A binder for this site has to satisfy greasy and charged groups lying close together. The target, the nuclear receptor 2C2-associated protein from Mortierellaceae (possibly a single domain of it), presents leucine and tyrosine on a helix, with glutamates, arginine and phenylalanine on nearby loops. Covering the nonpolar surface pays only if the polar groups that give up their water find new partners.

The binder was a 113-residue nanobody, numbered sequentially along the chain rather than by an antibody scheme. Every structure and every change in binding described here was computed, and none was measured.

Target sequence: MTSLLNTDCRIKVSSVLNRETALYGKQFLTDDSEETCWNSESGSPQFIVMDFGRKVQVETIQLMFQGGFQVPETQGMTTSRVKIIFESSTDFFGRITIYKLDILGHDV

Starting nanobody: QVQLQESGGGLVQPGGSLRLSCAASGTSFSDNDMGWYRQAPGKERELVASILRLGAAYYAESVEGRFTISRDNVKNTLYLQMNSLKPEDTAMYYCRDIISNSWGQGTQVTVSS

Co-folded model of the target and the binder:
């Protein structure tokens, strides 16, 4: 089981706070820093789309929020694309802040 | 409400240094991402440097290596150390709490020979 995120994987996000991609852009999801982040605009839903460019079997999704990692439940399915939807936020301003993203599984 | 007050601006010769301060009140300072922005006459306001709540710092290419952003969470103060100043750095400098979208009144920096 290995990371499915590589240079061929395309990541899109629903929004970036104040459109300041140099501060909060999608690149900070996979830059191996736990101090940088993607930060969305307020409102729901917010989302991350990952297009792997190939068929993969997804086993585990890892998300780092402020204060720690969470591992949302997956269906363990074969796909070429994953969309993570955040339907609500506990943030006072209703924004999503993710410091690190990884997807673990197998190439098919 | 977040209140921000800048200080430390002034007139300085090229190559000189200044340290800007931004005192914050009415906020949980340590929980917020902070930034310095500047606006020169006839130009749009631009991000100069930011420091995120977990410590990551960003610098505009034009100031990288010359400016250093820092924060003191005990004193609720944001700093910008500005070294090797150039005439192009002349601008009104603004402190911003990026999370609450609160701005200070600005402090003028003028670099002139």

The starting nanobody served as the initial working design, and each round was built on and compared with the working design of the time. Mutations always refer to the binder.

Round 1 put arginine in place of Ser50 and leucine in place of Gly55, both in CDR2, and predicted binding was reduced. Ser50 had rested against the target's Leu23, while Gly55 had only grazed its Glu35. The variant could not be placed reliably on the target. Either larger side chain may have crowded the interface, and neither was kept.

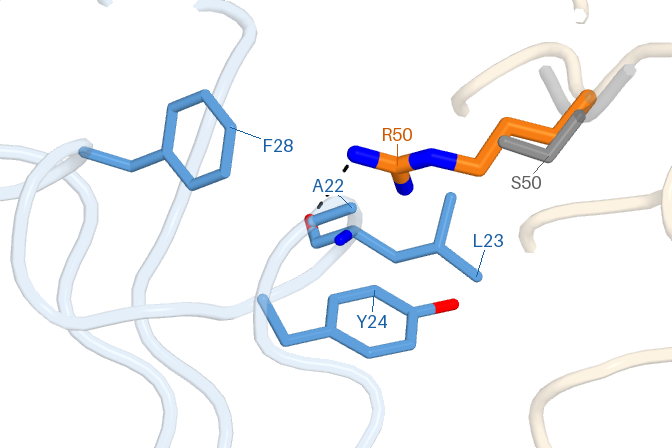
Arginine in place of Ser50 near the target's Ala22, Leu23 and Tyr24, with the old side chain gray, the new one orange and target residues blue. The close-ups each come from a single predicted structure, whose polar contacts are dashed; the text counts only contacts that most of the models share.

Round 2 tried arginine in place of Ile99 in CDR3, which was predicted to be harmful. The isoleucine had lain against the target's Phe93 while its backbone hydrogen-bonded to the target's Arg95. No dependable binding geometry emerged for the variant. A flexible cation was plausibly a poor substitute for a hydrocarbon, especially near another arginine.

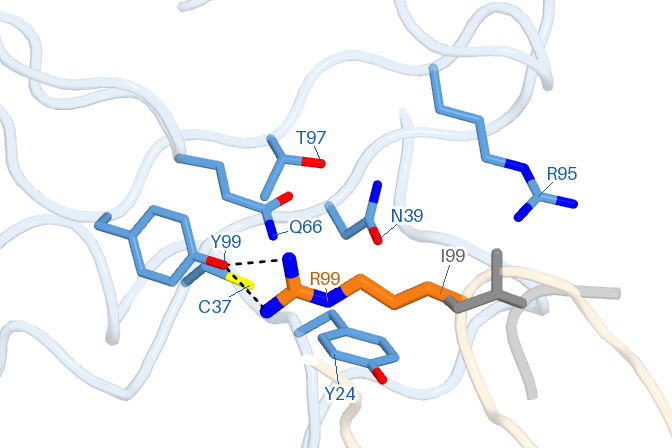
Arginine in place of Ile99, with target residues including Tyr24, Asn39, Arg95 and Thr97.

With asparagine in place of Ile99 and histidine in place of Ser100, round 3 gave a poorer predicted binder. Both CDR3 residues had faced the target's Phe93, the serine only marginally. The modelled complex was too uncertain to show new contacts. A polar amide would be expected to cover an aromatic ring less well than isoleucine, although the histidine may also have contributed.

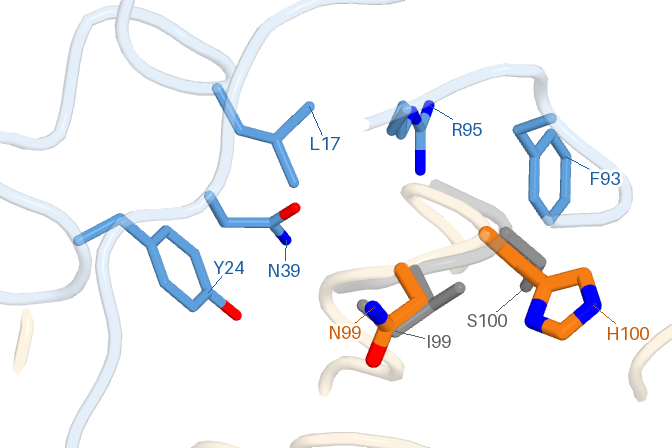
Asparagine in place of Ile99 and histidine in place of Ser100, with the target's Leu17, Tyr24, Asn39, Phe93 and Arg95.

In round 4, valine in place of Ile99 was predicted to weaken binding, again with no trustworthy arrangement of the two proteins. Valine keeps the branching and nonpolar character of isoleucine but is one carbon smaller. This suggested that the fit against the target's Phe93 depended on size and shape as well as hydrophobicity, and Ile99 stayed.

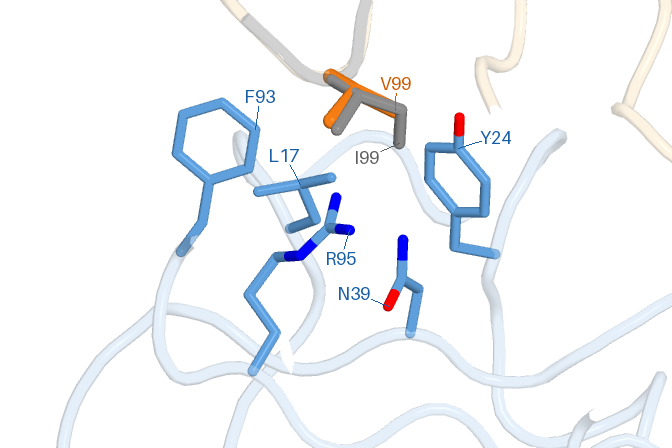
Valine in place of Ile99, shown with the target's Leu17, Tyr24, Asn39, Phe93 and Arg95.

Round 5 introduced lysine in place of Gly55, and the variant was predicted to bind more weakly. The target's Glu35, at the edge of the glycine's reach, might have offered a salt bridge, but the variant had no well-defined position on the target. Glycine permits backbone angles that other residues resist, and CDR2 may have needed that freedom or simply lacked room.

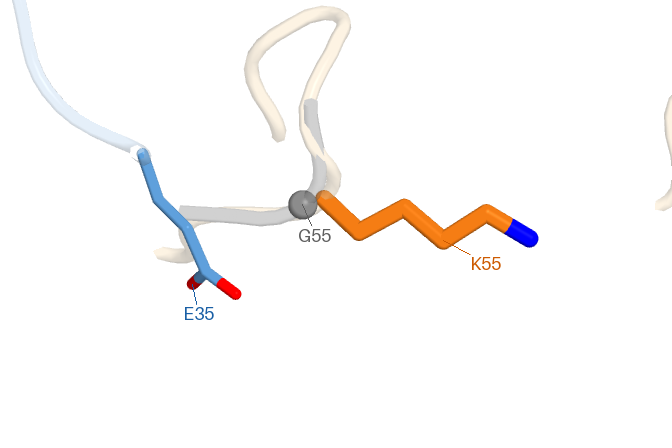
Lysine in place of Gly55, beside the target's Glu35.

Round 6 combined arginine in place of Gly55 with lysine in place of Arg96 in CDR3, and predicted binding fell. Arg96 had formed a salt bridge with the target's Glu20. Lysine retains the charge but lacks the flat guanidinium group that can grip both carboxylate oxygens. With the docking unresolved and Gly55 also gone, the loss could not be assigned to either mutation.

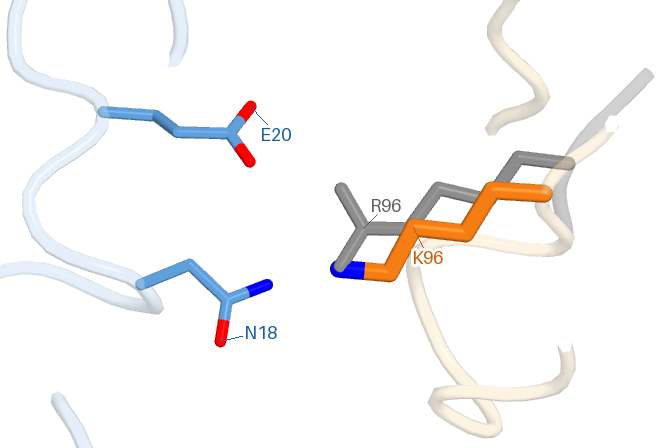
Lysine in place of Arg96, near the target's Asn18 and Glu20.

Leucine in place of Asp33 in CDR1, the mutation of round 7, was predicted to be harmful. The aspartate had both leaned on the target's Tyr24 and hydrogen-bonded to it. Leucine is of similar size, but its side chain cannot hydrogen-bond. That was a likely cost, although the new complex was too poorly defined to confirm it.

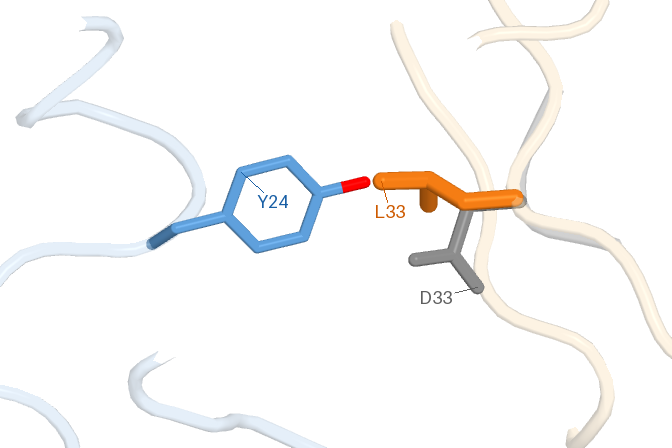
Leucine in place of Asp33 beside the target's Tyr24, with the variant laid onto the earlier design's pose.

Round 8 placed tyrosine in place of Leu54 in CDR2 and produced a poorer predicted binder. The leucine had nestled against the target's Glu35 and Tyr99, whereas the variant found no convincing orientation. A broad, rigid ring may have been unable to adapt to that space, so the mutation was dropped.

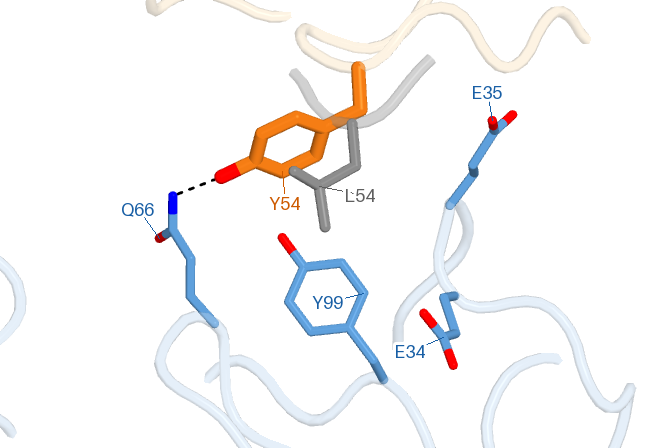
Tyrosine in place of Leu54, among the target's Glu34, Glu35, Gln66 and Tyr99.

For round 9, asparagine in place of Asp33 reduced predicted binding and left the complex uncertain. Asparagine nearly matches aspartate in shape and can still hydrogen-bond, but it is neutral and a weaker acceptor. Together with the leucine result, this pointed to the carboxylate itself as the preferred partner for the target's Tyr24.

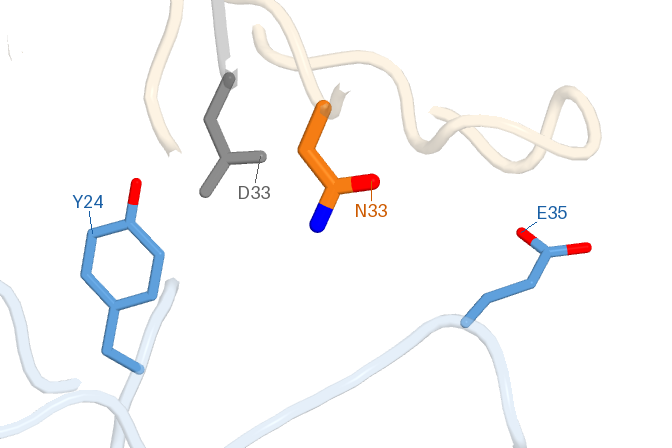
Asparagine in place of Asp33, with the target's Tyr24 and Glu35.

Round 10 put isoleucine in place of Ser28 in CDR1, and predicted binding was improved. Neither residue made lasting contact with the target, and elsewhere the binder's Ser50 lost its contact with the target's Leu23. The contacts therefore did not explain the gain, though an indirect effect on loop shape was possible. This variant became the working design.

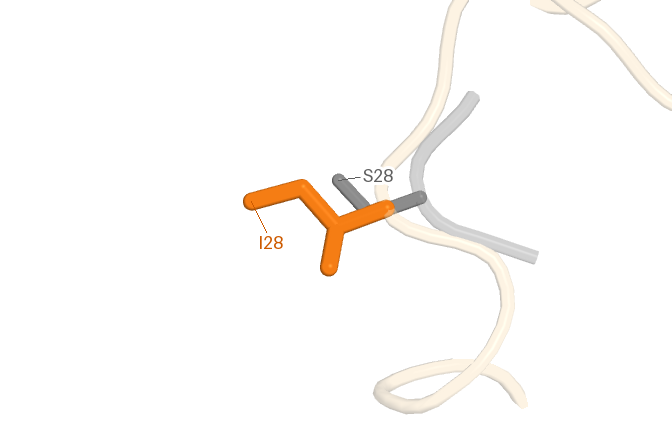
Isoleucine in place of Ser28, with no target residue close enough to be drawn.

In round 11, threonine in place of Ser100 gave a variant predicted to bind more weakly. The serine had only brushed the target's Phe93, while threonine, with its extra methyl group, packed against the ring. Closer contact thus did not bring a better prediction. The branched side chain may have strained CDR3, but the contacts showed no clear cause, and Ser100 was retained.

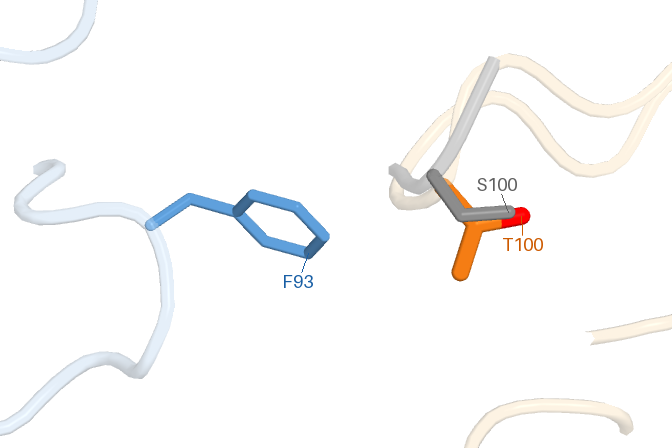
Threonine in place of Ser100, next to the target's Phe93.

Round 12 paired serine in place of Ile98 with proline in place of Ser100, both in CDR3, and was predicted to be very harmful. Ile98 had packed against the target's Tyr24, and no credible complex remained after the change. Serine offers little nonpolar surface, while proline restricts the backbone and could have disturbed the binder's neighbouring Ile99. Either might account for the large loss.

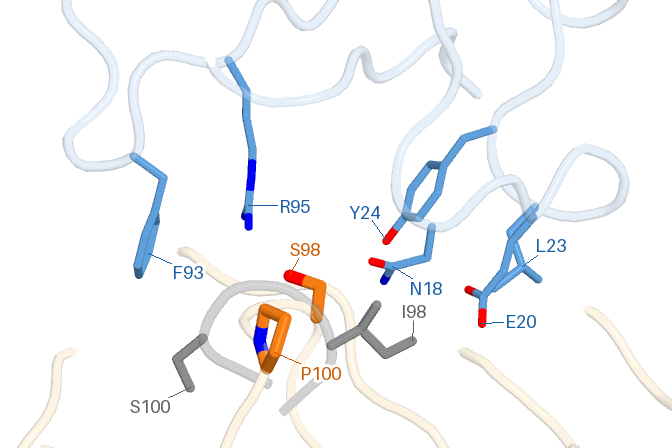
Serine in place of Ile98 and proline in place of Ser100, laid onto the earlier design's pose, with target residues including Tyr24, Phe93 and Arg95.

With methionine in place of Leu52 and glycine in place of Tyr58, both in CDR2, round 13 left predicted binding essentially unchanged. Leu52 had sat firmly on the target's Tyr24, whereas methionine only skimmed the target's Leu23, Tyr24 and Glu35. Glycine gave up the tyrosine's packing on the target's Ala22 and Leu23.

Meanwhile the binder's Ala56 lost contact with the target's Thr36 but gained a backbone hydrogen bond to Glu35, and the binder's Ile98 reached the target's Leu23. These gains may have offset the losses. The working design stayed as it was.

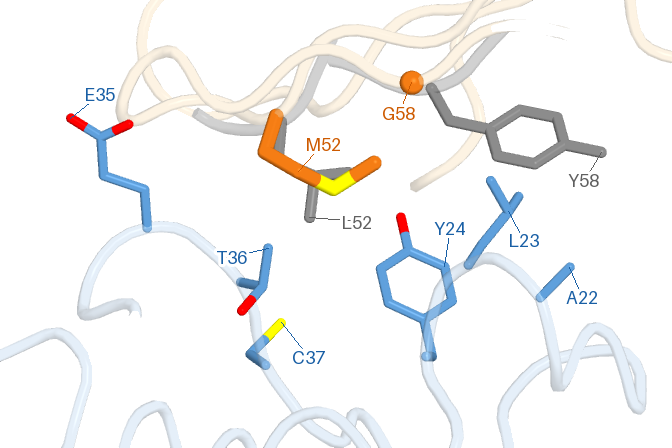
Methionine in place of Leu52 and glycine in place of Tyr58, with target residues including Ala22, Leu23, Tyr24 and Glu35.

Round 14 brought asparagine in place of Asp31 in CDR1 and arginine in place of Leu54 in CDR2, yielding a better predicted binder. Position 31 lost a faint contact with the target's Gln66. Arg54 preserved the leucine's packing on the target's Glu35 and Tyr99 and added hydrogen bonds to the backbone of its Glu34 and Gln66. The binder's Ser50 regained the target's Leu23, while Ala56 parted from the target's Thr36.

Unlike the tyrosine tried earlier, arginine has a flexible stem that can pack while its tip donates hydrogen bonds to carbonyl oxygens. That made it an attractive explanation, but it was never tested apart from Asn31. Both mutations entered the working design.

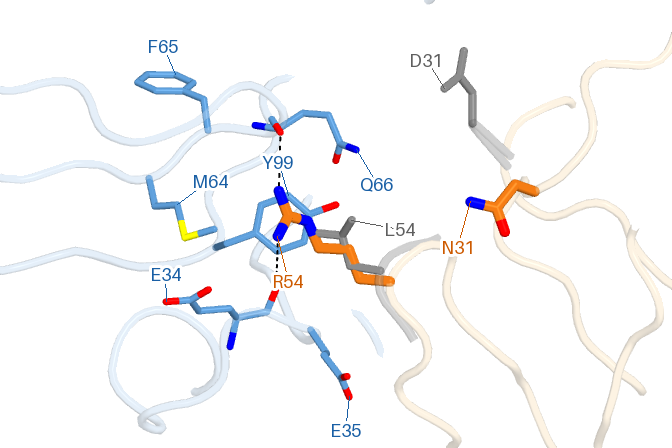
Arginine in place of Leu54 and asparagine in place of Asp31, with target residues including Glu34, Glu35, Gln66 and Tyr99.

Valine in place of Phe29 in CDR1, tried in round 15, was predicted to be harmless but brought no clear gain. Neither side chain engaged the target consistently, which was in keeping with the neutral result. The working design kept Phe29.

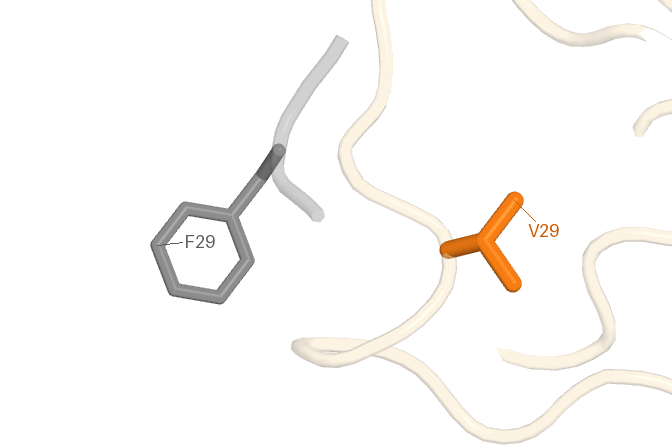
Valine in place of Phe29, with the old binder laid onto the new pose and no target residue near enough to draw.

Round 16 put isoleucine in place of Ala57 in CDR2, which was predicted to be helpful. The position had no persistent contact with the target before or after, so the contacts left the improvement unexplained. Isoleucine favors an extended backbone and might have steadied the binder's adjacent Ala56 and Tyr58, which did touch the target. It was carried forward.

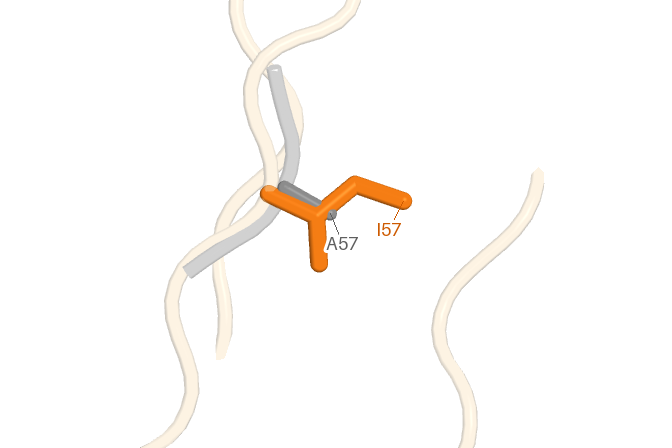
Isoleucine in place of Ala57, with no target residue within drawing distance.

In round 17, glycine in place of Arg96 and aspartate in place of Ile98 sharply reduced predicted binding, and the variant could not be docked with any assurance. The mutations removed the side chains that had bridged to the target's Glu20 and covered its Tyr24. They also made CDR3 more negative near that glutamate. Lost pairing, lost packing and repulsion were all plausible, but could not be separated.

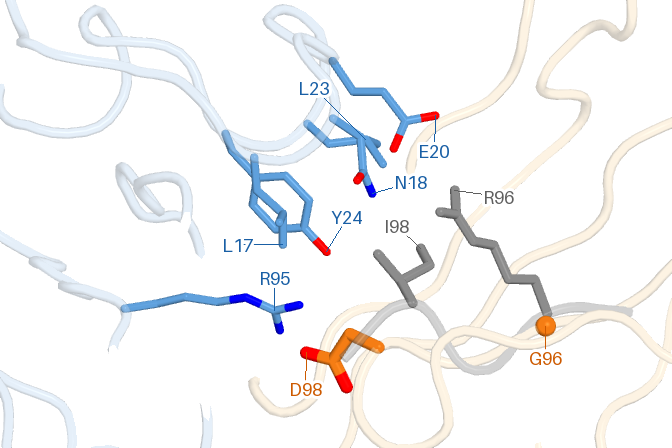
Aspartate in place of Ile98 and glycine in place of Arg96, laid onto the earlier design's pose, with target residues including Glu20, Leu23 and Tyr24.

Round 18 tried asparagine in place of Arg53 and serine in place of Gly55, both in CDR2, and the result was predicted to bind more weakly. Arg53 had hydrogen-bonded to the target's Gln66, while the shorter asparagine bonded to its Tyr99 instead. Serine, like glycine, made only glancing contact with the target's Glu35. The exchange of partners or the loss of glycine could have been responsible, and neither mutation was adopted.

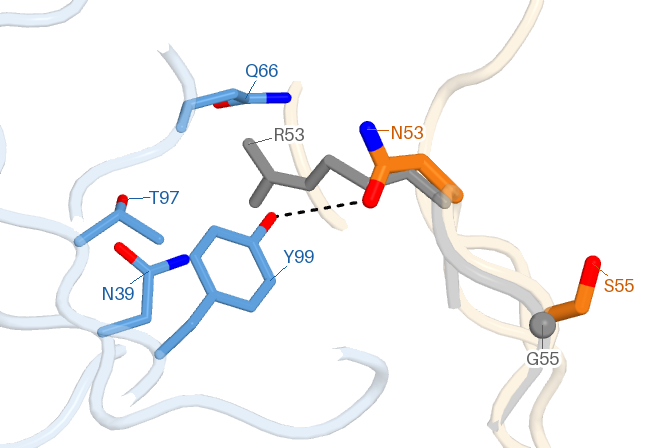
Asparagine in place of Arg53 and serine in place of Gly55, with the target's Asn39, Gln66, Thr97 and Tyr99.

The best design overall was the one from round 16, carrying Ile28, Asn31, Arg54 and Ile57. It was a far better predicted binder than the starting nanobody, although its modelled interface was only moderately certain.

Final nanobody: QVQLQESGGGLVQPGGSLRLSCAASGTIFSNNDMGWYRQAPGKERELVASILRRGAIYYAESVEGRFTISRDNVKNTLYLQMNSLKPEDTAMYYCRDIISNSWGQGTQVTVSS

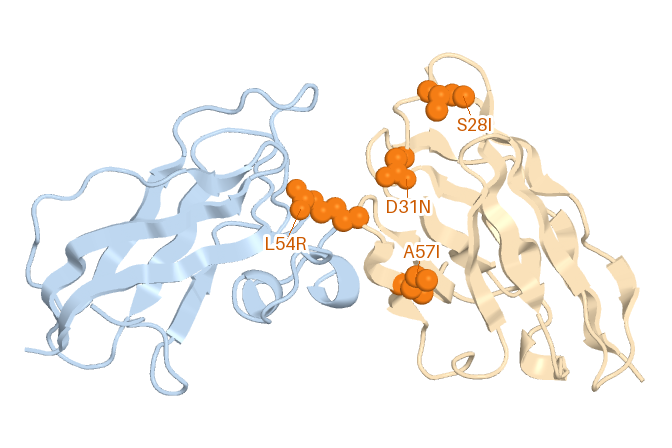
The whole final complex, with the target pale blue, the binder pale orange and the side chains that differ from the start as orange spheres.

For this target, the predictions favored surrounding its Tyr24 with a carboxylate at binder position 33 and aliphatic side chains at 52 and 98, and covering its Phe93 with a full-sized isoleucine at 99. The target's Glu20 paired with the binder's Arg96 and framework Tyr37. Its Leu23 was met by the binder's Leu47, Ser50 and Tyr58, although the ring at 58 proved dispensable when Leu52 changed with it.

In CDR2, the predictions favored arginine at 53 reaching the target's Gln66, glycine at 55, and arginine at 54, together with Asn31 in CDR1, to combine packing with hydrogen bonds to the target's backbone. Isoleucines at 28 and 57 were favored without directly engaging the target. The changes to avoid were neutralizing Asp33, shortening Ile99 or making it polar, placing tyrosine at 54, and enlarging Gly55 or Ser100. The largest predicted losses came from paired CDR3 mutations that replaced Ile98 with a small polar or acidic residue.